User: The target is a DUF6946 family protein from an unclassified Bradyrhizobium: MEGKVNESFGPTIREWYVDPSPGKQQRLAFLCDLVGVQCPPPGDAHYQLFHRTASAVIEAERFKTDDAAMVVHSFSPENKWLDAYAAFLNLFGLAARPGQLVSTELPDGRPLHFGWAEGDPQFLSA

The starting nanobody is: QVQLQESGGGLVQPGGSLRLSCAASGRTFGDLGMSWFRQAPGKEREFVATALRYSGKTFYADSVQGRFTVSRDNAKNTVYLQMNSLKPEDTAVYYCAITLFGISGEFFSYWGQGTQVTVSS

Predicted complex (target, then binder):
């Protein structure tokens, strides 16, 4: 299979989770549990977004911060990966709002924020 | 670094029960869940059961489904395995494992020393 994996978010679950070993099955269950989504997730979700979100949650726990945040910085003029990000947010019942944080609550009550920040900060409303 | 200590193994008659315990100590940042594995002489280590850290969902190998129950006390960092209706084929060294998610996005597992379970008449 020629890699269609783009360096932004890596493979989709459908691409990554083909004939999964017991180890892959367990890894996916662990990630879904950590971020608070059902397992298995839709096949069009991107695996790297789970990783980035998991990292944000673990960092919040480790440093005992009140909130966890996962922010994507896009430098693409066409916002090439915005659709993938929006599909991922739908797993949390959220709609993407580029330039704004959207938020949900983790099972332990900690707020989880998602953001899509476009290129140069001067594109954002002050 | 994480250390795991299993207890509760022993000799039991077929049809009997045992309850295993495993306590984790040390730094458990990124804890995703705790699992039981077992290894019989001359065989590869095999999965037995997992309890997930956040939801508490449990998963079992087909060979133990309905007979074994895994549970976890997150406050004590302790996982339990209630083994009922034991059979001679359950004879093995039972290992506890904890799976962590590292800040660099990798998975780690730490393992206990194991506890022997022998089911024999």
């Amino acid at each position: 299979m020629e890699g269609k994996v783009n360096e932004s978010f890596g493979p989709t679950i459908r691409e990554w989770y083909v004939d999964p070993s017991p180890g892959k099955q367990q890894r996916l269950a662990f990630l879904c549990d950590l971020v608070g989504v059902q397992c298995p997730p839709p096949g069009d979700a991107h695996y790297q977004l789970f990783h980035r979100t998991a990292s944000a949650v673990i960092e919040a726990e480790r440093f005992k911060t009140d909130d966890a945040a996962m922010v994507v910085h896009s430098f693409s003029p066409e916002n090439k990966w915005l659709d993938a990000y929006a599909a991922f947010l739908n797993l949390f019942g959220l709609a993407a709002r580029p330039g704004q944080l959207v938020s949900t609550e983790l099972p332990d009550g900690r707020p989880l924020h998602f953001g899509w920040a476009e290129g140069d900060p001067q594109f954002l409303s002050a | 670094q994480v250390q795991l200590q299993e207890s509760g193994g022993g000799l039991v008659q077929p049809g009997g029960s045992l309850r295993l315990s495993c306590a984790a100590s040390g730094r458990t940042f990124g804890d995703l869940g705790m699992s039981w594995f077992r290894q019989a002489p001359g065989k590869e280590r095999e999965f037995v059961a997992t309890a997930l850290r956040y939801s508490g969902k449990t998963f079992y190998a087909d060979s133990v489904q309905g007979r074994f129950t895994v549970s976890r006390d997150n406050a004590k960092n302790t996982v339990y395995l209630q083994m009922n209706s034991l059979k001679p084929e359950d004879t093995a060294v039972y290992y506890c494992a904890i799976t962590l998610f590292g800040i660099s996005g990798e998975f780690f597992s730490y393992w206990g020393q194991g506890t022997q379970v022998t089911v024999s008449s």

How does it sit on the target?

Reply: All structures and outcomes here are computed predictions, with no experimental measurement behind them. Numbering runs sequentially along each chain, not by an antibody scheme.

The nanobody covers a mostly helical surface. In CDR1, Leu32 touches target Phe30 and Leu34. CDR2 hydrogen-bonds to target Asp33 through Tyr54 and Ser55, while CDR3 rests Phe101 against target Leu31, His51, Ala54 and Ser55.

User: Each round mutates the parent, the best binder so far. What happens with leucine in place of Phe101?

Reply: The mutation is predicted to be neutral, so the parent stays. Leucine keeps target His51 and Ala54 and reaches Ile58, which may offset the contacts it gives up.

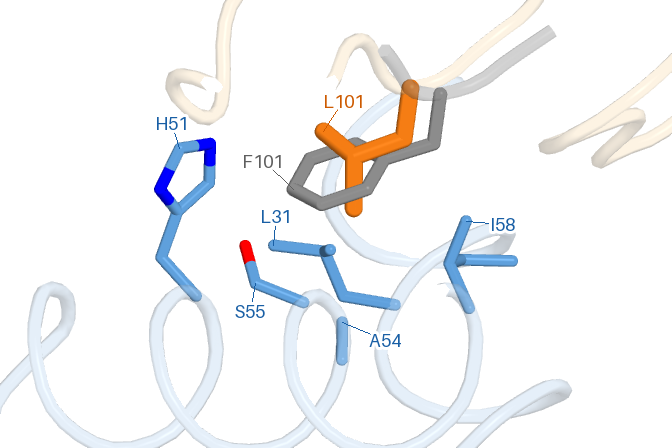
Leucine (orange) in place of Phe101 (gray), with target Leu31, His51, Ala54, Ser55 and Ile58 in blue. These views use one predicted model apiece and draw its polar contacts as dashes; the text goes by what most predictions agree on, which may be fewer bonds.

User: And threonine in place of Gly105?

Reply: The glycine backbone hydrogen-bonds to target His51. Predicted affinity rises, and Thr105 is carried forward. Threonine makes no lasting contact itself, but the nanobody shifts: Phe29 reaches target Glu61 and Phe47 meets target Gln26, although Ser35 and Thr50 lose their hydrogen bonds to that glutamine. Replacing a flexible glycine may favor a loop shape that seats the other residues better.

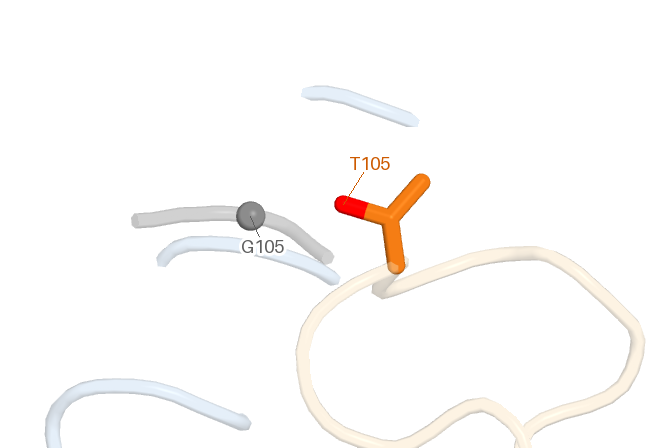
Threonine in place of Gly105, with the old binder laid onto the new pose and no target residue near enough to draw.

User: What about arginine in place of Tyr54?

Reply: Tyrosine lies against target Asp33, Pro107 and Asp108, with a backbone hydrogen bond to Asp33. This variant is expected to be a much weaker binder. Arginine keeps the backbone bond but rests only on Pro107. Despite the nearby acids, this patch seems to prefer a broad ring to a positive charge.

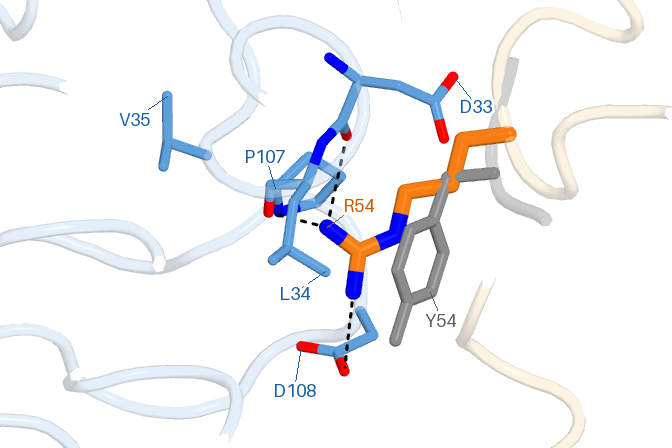
Arginine in place of Tyr54, beside target Asp33, Pro107 and Asp108.

User: How does phenylalanine fare in place of Leu52?

Reply: Leucine touches target Ala29, Phe30 and Asp33. Predicted affinity is lower, so leucine stays. The ring meets the same residues, but the pose moves, separating binder Phe47 from target Gln26 and binder Phe59 from target Gln25. In this parent, the extra bulk may displace neighboring contacts.

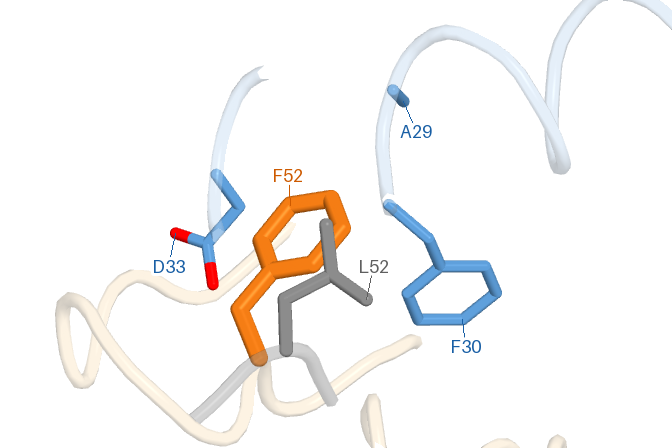
Phenylalanine in place of Leu52, with target Ala29, Phe30 and Asp33.

User: Suppose a round combines tyrosine in place of Leu32, serine in place of Ile103 and tryptophan in place of Phe107?

Reply: In the parent's pose, Leu32 touches target Leu34, Ile58 and Glu61, and Phe107 touches target Arg62. Ile103 nestles among target Arg27, Phe30, Leu31, His51 and Ile58. The combination is predicted to be strongly deleterious. The binder shifts, Tyr32 hydrogen-bonds to target Glu61 and Trp107 finds target Phe30, but Ser103 has no stable partner. Losing isoleucine's hydrophobic packing is a plausible cause, though no mutation is isolated.

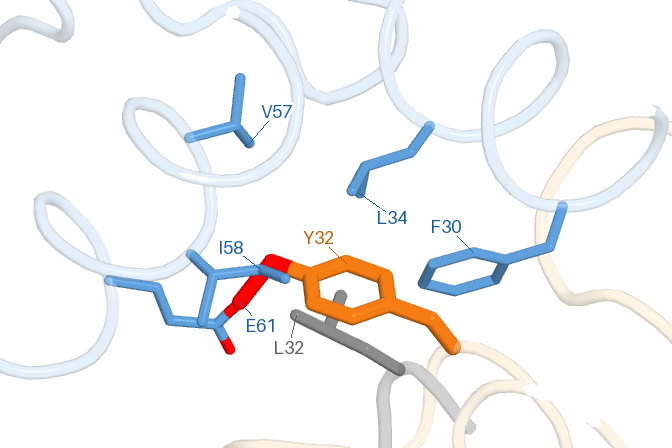
Tyrosine in place of Leu32, near target Phe30, Leu34, Ile58 and Glu61.

User: What of phenylalanine in place of Leu52, lysine in place of Arg53 and aspartate in place of Glu106?

Reply: Leu52 sits on target Ala29, Phe30 and Asp33, the Arg53 backbone bonds to that aspartate, and Glu106 forms a salt bridge with target Arg62. Predicted affinity is higher, and all three mutations enter the parent. Phe52 adds target Gln26, Lys53 keeps the backbone bond, and Asp106 loses the bridge. Elsewhere, binder Arg27 pairs with target Glu61, and Thr50 regains its bond to target Gln26. Since Phe52 alone is unfavorable, the gain appears to need one or both companions.

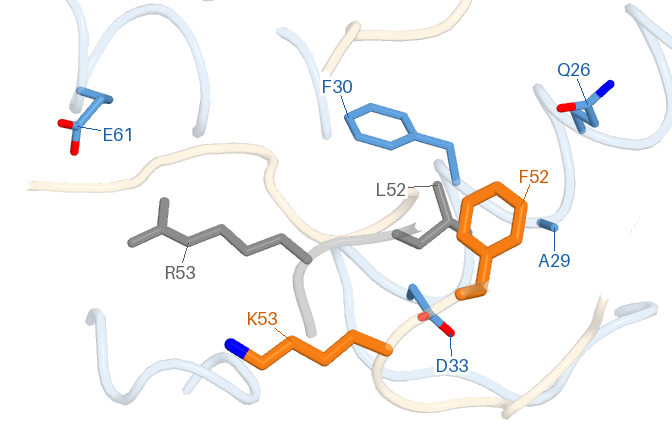
Phenylalanine in place of Leu52 and lysine in place of Arg53, with target Gln26, Ala29, Phe30, Asp33 and Glu61.

User: And phenylalanine in place of Lys57, leucine in place of Phe59 and glutamate in place of Phe107?

Reply: Lys57 touches target Cys39, Phe59 covers target Gln25, Gln26 and Ala29, and Phe107 meets target Arg62. Predicted affinity falls. Glu107 makes a salt bridge with that arginine, and target Ala29 passes from position 59 to Phe57. Binder Leu100 and Phe108 also leave target Ile58. The lost packing may outweigh the new charge pair, but the three effects cannot be separated.

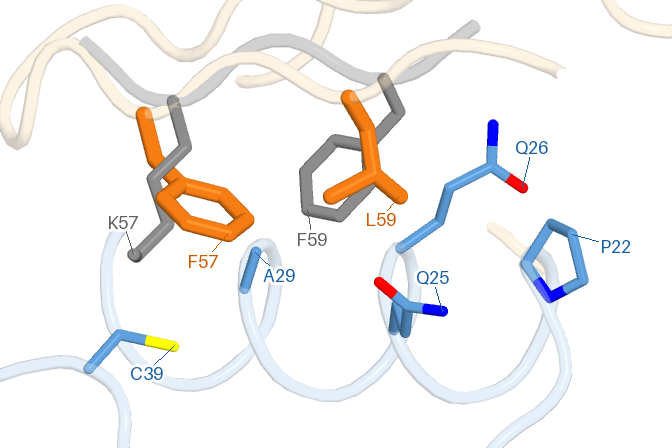
Leucine in place of Phe59 and phenylalanine in place of Lys57, near target Pro22, Gln25, Gln26, Ala29 and Cys39.

User: What does aspartate do in place of Thr105?

Reply: Threonine has no persistent target contact. Predicted affinity is essentially unchanged, and Thr105 remains. Aspartate gains a salt bridge with target Arg62, which perhaps only repays the cost of drawing both charges away from water.

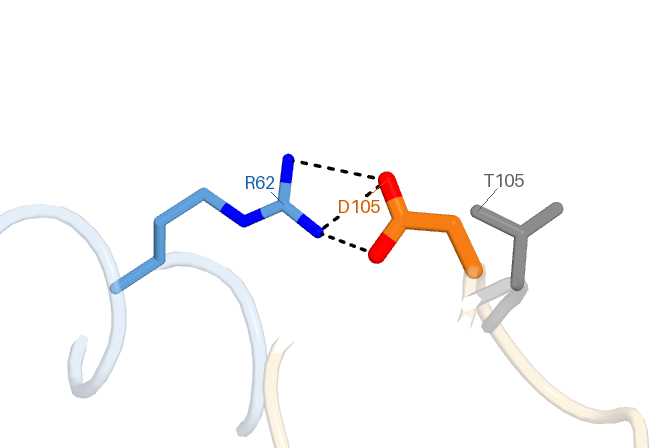
Aspartate in place of Thr105, beside target Arg62.

User: How about methionine in place of Phe101?

Reply: The ring now lies against target Gln26, Arg27 and Phe30, and its backbone bonds to that arginine. Predicted affinity falls sharply. Methionine instead meets target His51 and Ile58 as the binder shifts, suggesting that a flexible chain cannot hold the ring's present site.

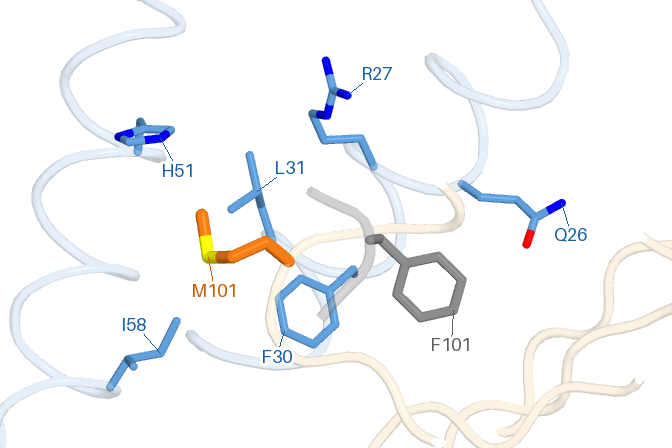
Methionine in place of Phe101, with target Gln26, Arg27, Phe30, His51 and Ile58.

User: And valine in place of Phe59?

Reply: Phe59 spans target Gln25, Gln26 and Ala29. A much weaker binder is expected. Valine has no steady contact, and the pose slips, breaking the bridge from binder Arg27 to target Glu61. Valine is probably too short to reach the helix.

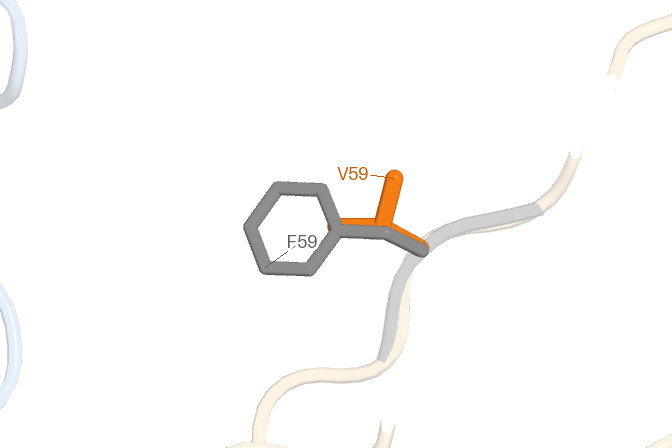
Valine in place of Phe59, with the old binder overlaid on the new pose and no target residue in drawing range.

User: What follows from threonine in place of binder Ser55, valine in place of Thr99 and methionine in place of Phe101?

Reply: Ser55 hydrogen-bonds to target Asp33, Thr99 grazes target Phe30, and Phe101 sits on target Gln26, Arg27 and Phe30. The set is predicted to be deleterious. In a different pose, Thr55 keeps the bonds and adds target Pro107, Val99 presses on target Phe30, and Met101 again moves toward target His51 and Ile58. Methionine's result alone makes it the likely liability.

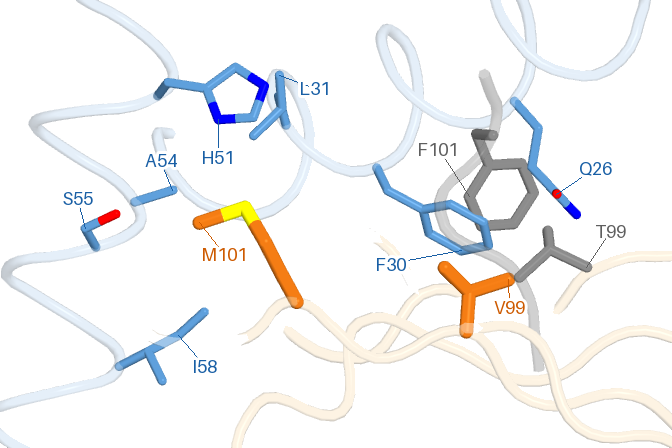
Methionine in place of Phe101 and valine in place of Thr99, near target Gln26, Phe30, His51 and Ile58, with the old binder laid onto the new pose.

User: What about lysine in place of binder Arg27, tyrosine in place of Phe59 and tyrosine in place of Phe108?

Reply: Arg27 pairs with target Glu61, Phe59 covers target Gln25, Gln26 and Ala29, and Phe108 touches target Ile58, Glu61 and Arg62. Predicted affinity is far lower. The binder moves, and none of the new residues keeps a stable contact. The added hydroxyls may fit poorly, though no single mutation can be blamed.

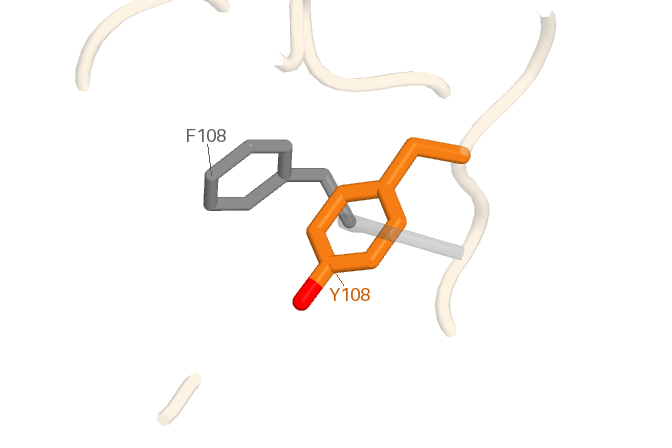
Tyrosine in place of Phe108, with the old binder superposed on the new pose and no target residue close enough to show.

User: And arginine in place of Lys53?

Reply: Lysine bonds to target Asp33 through its backbone. The reversal is predicted to be strongly deleterious. Arginine retains that bond, and only Leu32's contact with target Asp33 disappears. Lys53 evidently matters in this parent, but the contacts do not explain so large an effect.

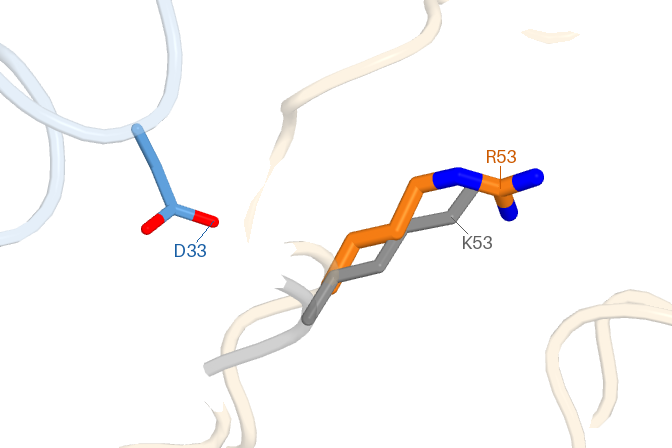
Arginine in place of Lys53, beside target Asp33.

User: How does isoleucine fare in place of Phe101?

Reply: The parent's ring rests on target Gln26, Arg27 and Phe30. Predicted affinity falls steeply. The binder adopts another pose, with isoleucine on target His51 and Ile58. As with methionine, the ring's flat shape seems to be missed. Leucine's neutral result comes from the starting pose, where this position occupies a different site.

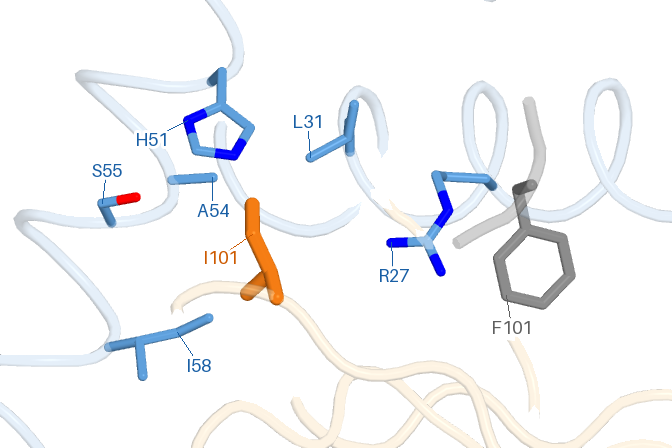
Isoleucine in place of Phe101, near target Arg27, Leu31, His51 and Ile58, with the old binder laid onto the new pose.

User: What happens with serine in place of Leu32?

Reply: Leucine touches target Phe30, Asp33 and Leu34. The variant is expected to be a stronger binder and becomes the parent. Serine still meets Phe30 and Leu34 and adds a hydrogen bond to Asp33. Binder Gly30 gains a backbone bond to target Glu61, which loses its bridge to binder Arg27. A small hydroxyl side chain probably suits this acidic edge and lets CDR1 settle closer.

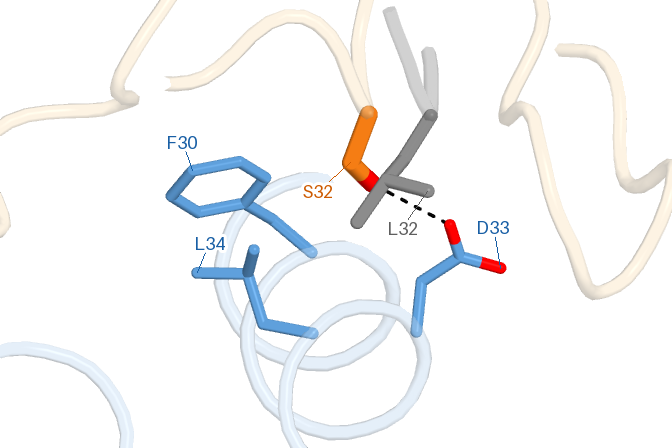
Serine in place of Leu32, with target Phe30, Asp33 and Leu34.

User: And leucine in place of Phe52, arginine in place of Tyr54 and leucine in place of Ile103?

Reply: Phe52 covers target Ala29, Phe30 and Asp33, Tyr54 meets target Asp33, Pro107 and Asp108, and Ile103 fills the patch around target Leu31, His51 and Ile58. Predicted affinity is much lower. No reliable pose emerges, so new contacts cannot be assigned. Arg54, unfavorable alone in an earlier parent, may contribute.

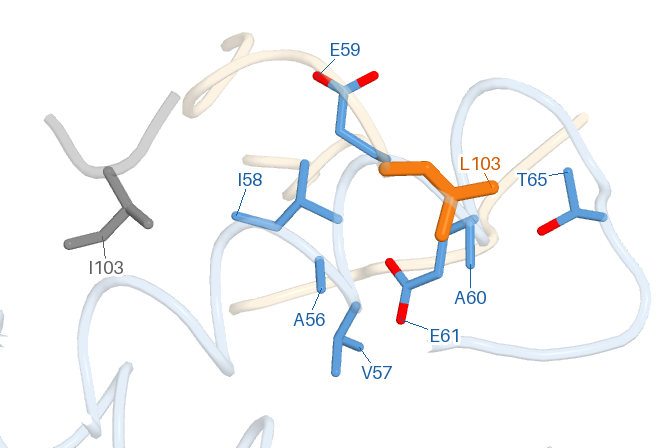
Leucine in place of Ile103, with the variant laid onto the earlier pose near target Ala56, Val57, Ile58 and Glu61.

User: What about glutamate in place of Phe59?

Reply: The ring still lies across target Gln25, Gln26 and Ala29. This mutation is predicted to be highly deleterious. The binder's placement becomes uncertain. Those target residues offer no opposite charge, so glutamate plausibly gives up packing for little in return.

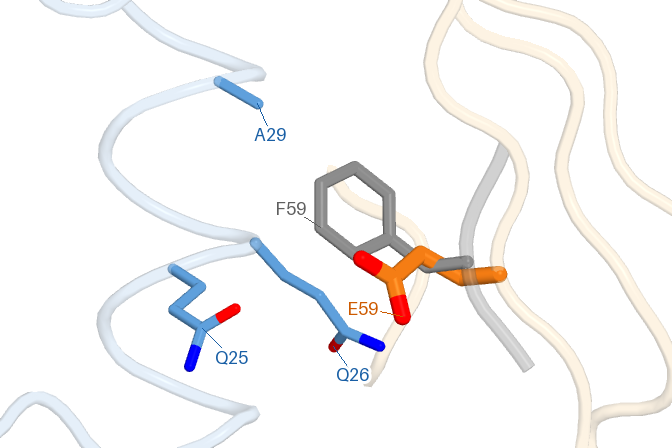
Glutamate in place of Phe59, with target Gln25, Gln26 and Ala29.

User: And glutamate in place of Phe29, leucine in place of Ser32 and tryptophan in place of Ile103?

Reply: Phe29 touches target Ile58, Glu61 and Arg62, Ser32 bonds to target Asp33, and Ile103 sits amid target Phe30, Leu31, His51 and Ile58. The result is expected to be a far weaker binder. In a shifted pose, Glu29 has no lasting contact, Leu32 touches only target Phe30, and Trp103 moves to target Glu59, Arg62 and Phe63. Tryptophan may be too large for isoleucine's site, but the lost ring and hydroxyl could also matter.

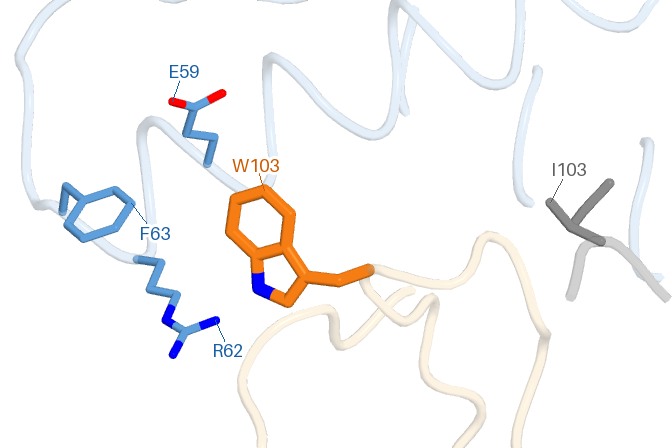
Tryptophan in place of Ile103, near target Glu59, Arg62 and Phe63, with the old binder overlaid on the new pose.

User: Which design is best overall?

Reply: It carries Ser32, Phe52, Lys53, Thr105 and Asp106, with a confidently modelled interface and far higher predicted affinity than the start: QVQLQESGGGLVQPGGSLRLSCAASGRTFGDSGMSWFRQAPGKEREFVATAFKYSGKTFYADSVQGRFTVSRDNAKNTVYLQMNSLKPEDTAVYYCAITLFGISTDFFSYWGQGTQVTVSS

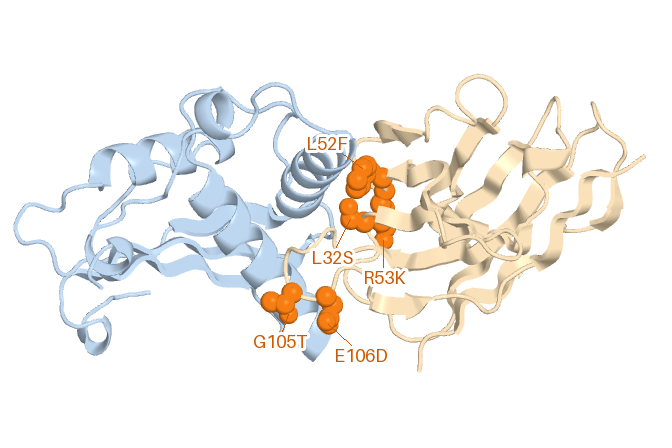
The final complex, with the target pale blue, the binder pale orange and side chains that differ from the start as orange spheres.

User: What does this target want from a binder?

Reply: The predictions favor phenylalanines at binder positions 59 and 101, lying along the target helix from Gln25 to Phe30. Phe52 joins them, but is favored only in designs that also carry Lys53. Ile103 and Phe29 cover the surface around target Ile58, though their replacements appear only in combinations.

Around target Asp33, the favored design offers hydrogen bonds from small side chains, Ser32 and Ser55, and from the CDR2 backbone, while Tyr54 lays its ring against target Pro107. Threonine is preferred to glycine at binder position 105, probably for loop shape.

The predictions disfavor valine or glutamate at binder position 59, methionine or isoleucine at 101, arginine at 54, and a return to arginine at 53. Added salt bridges to target Arg62 bring no evident gain, so preserving the packing and the hydrogen bonds to target Asp33 comes first.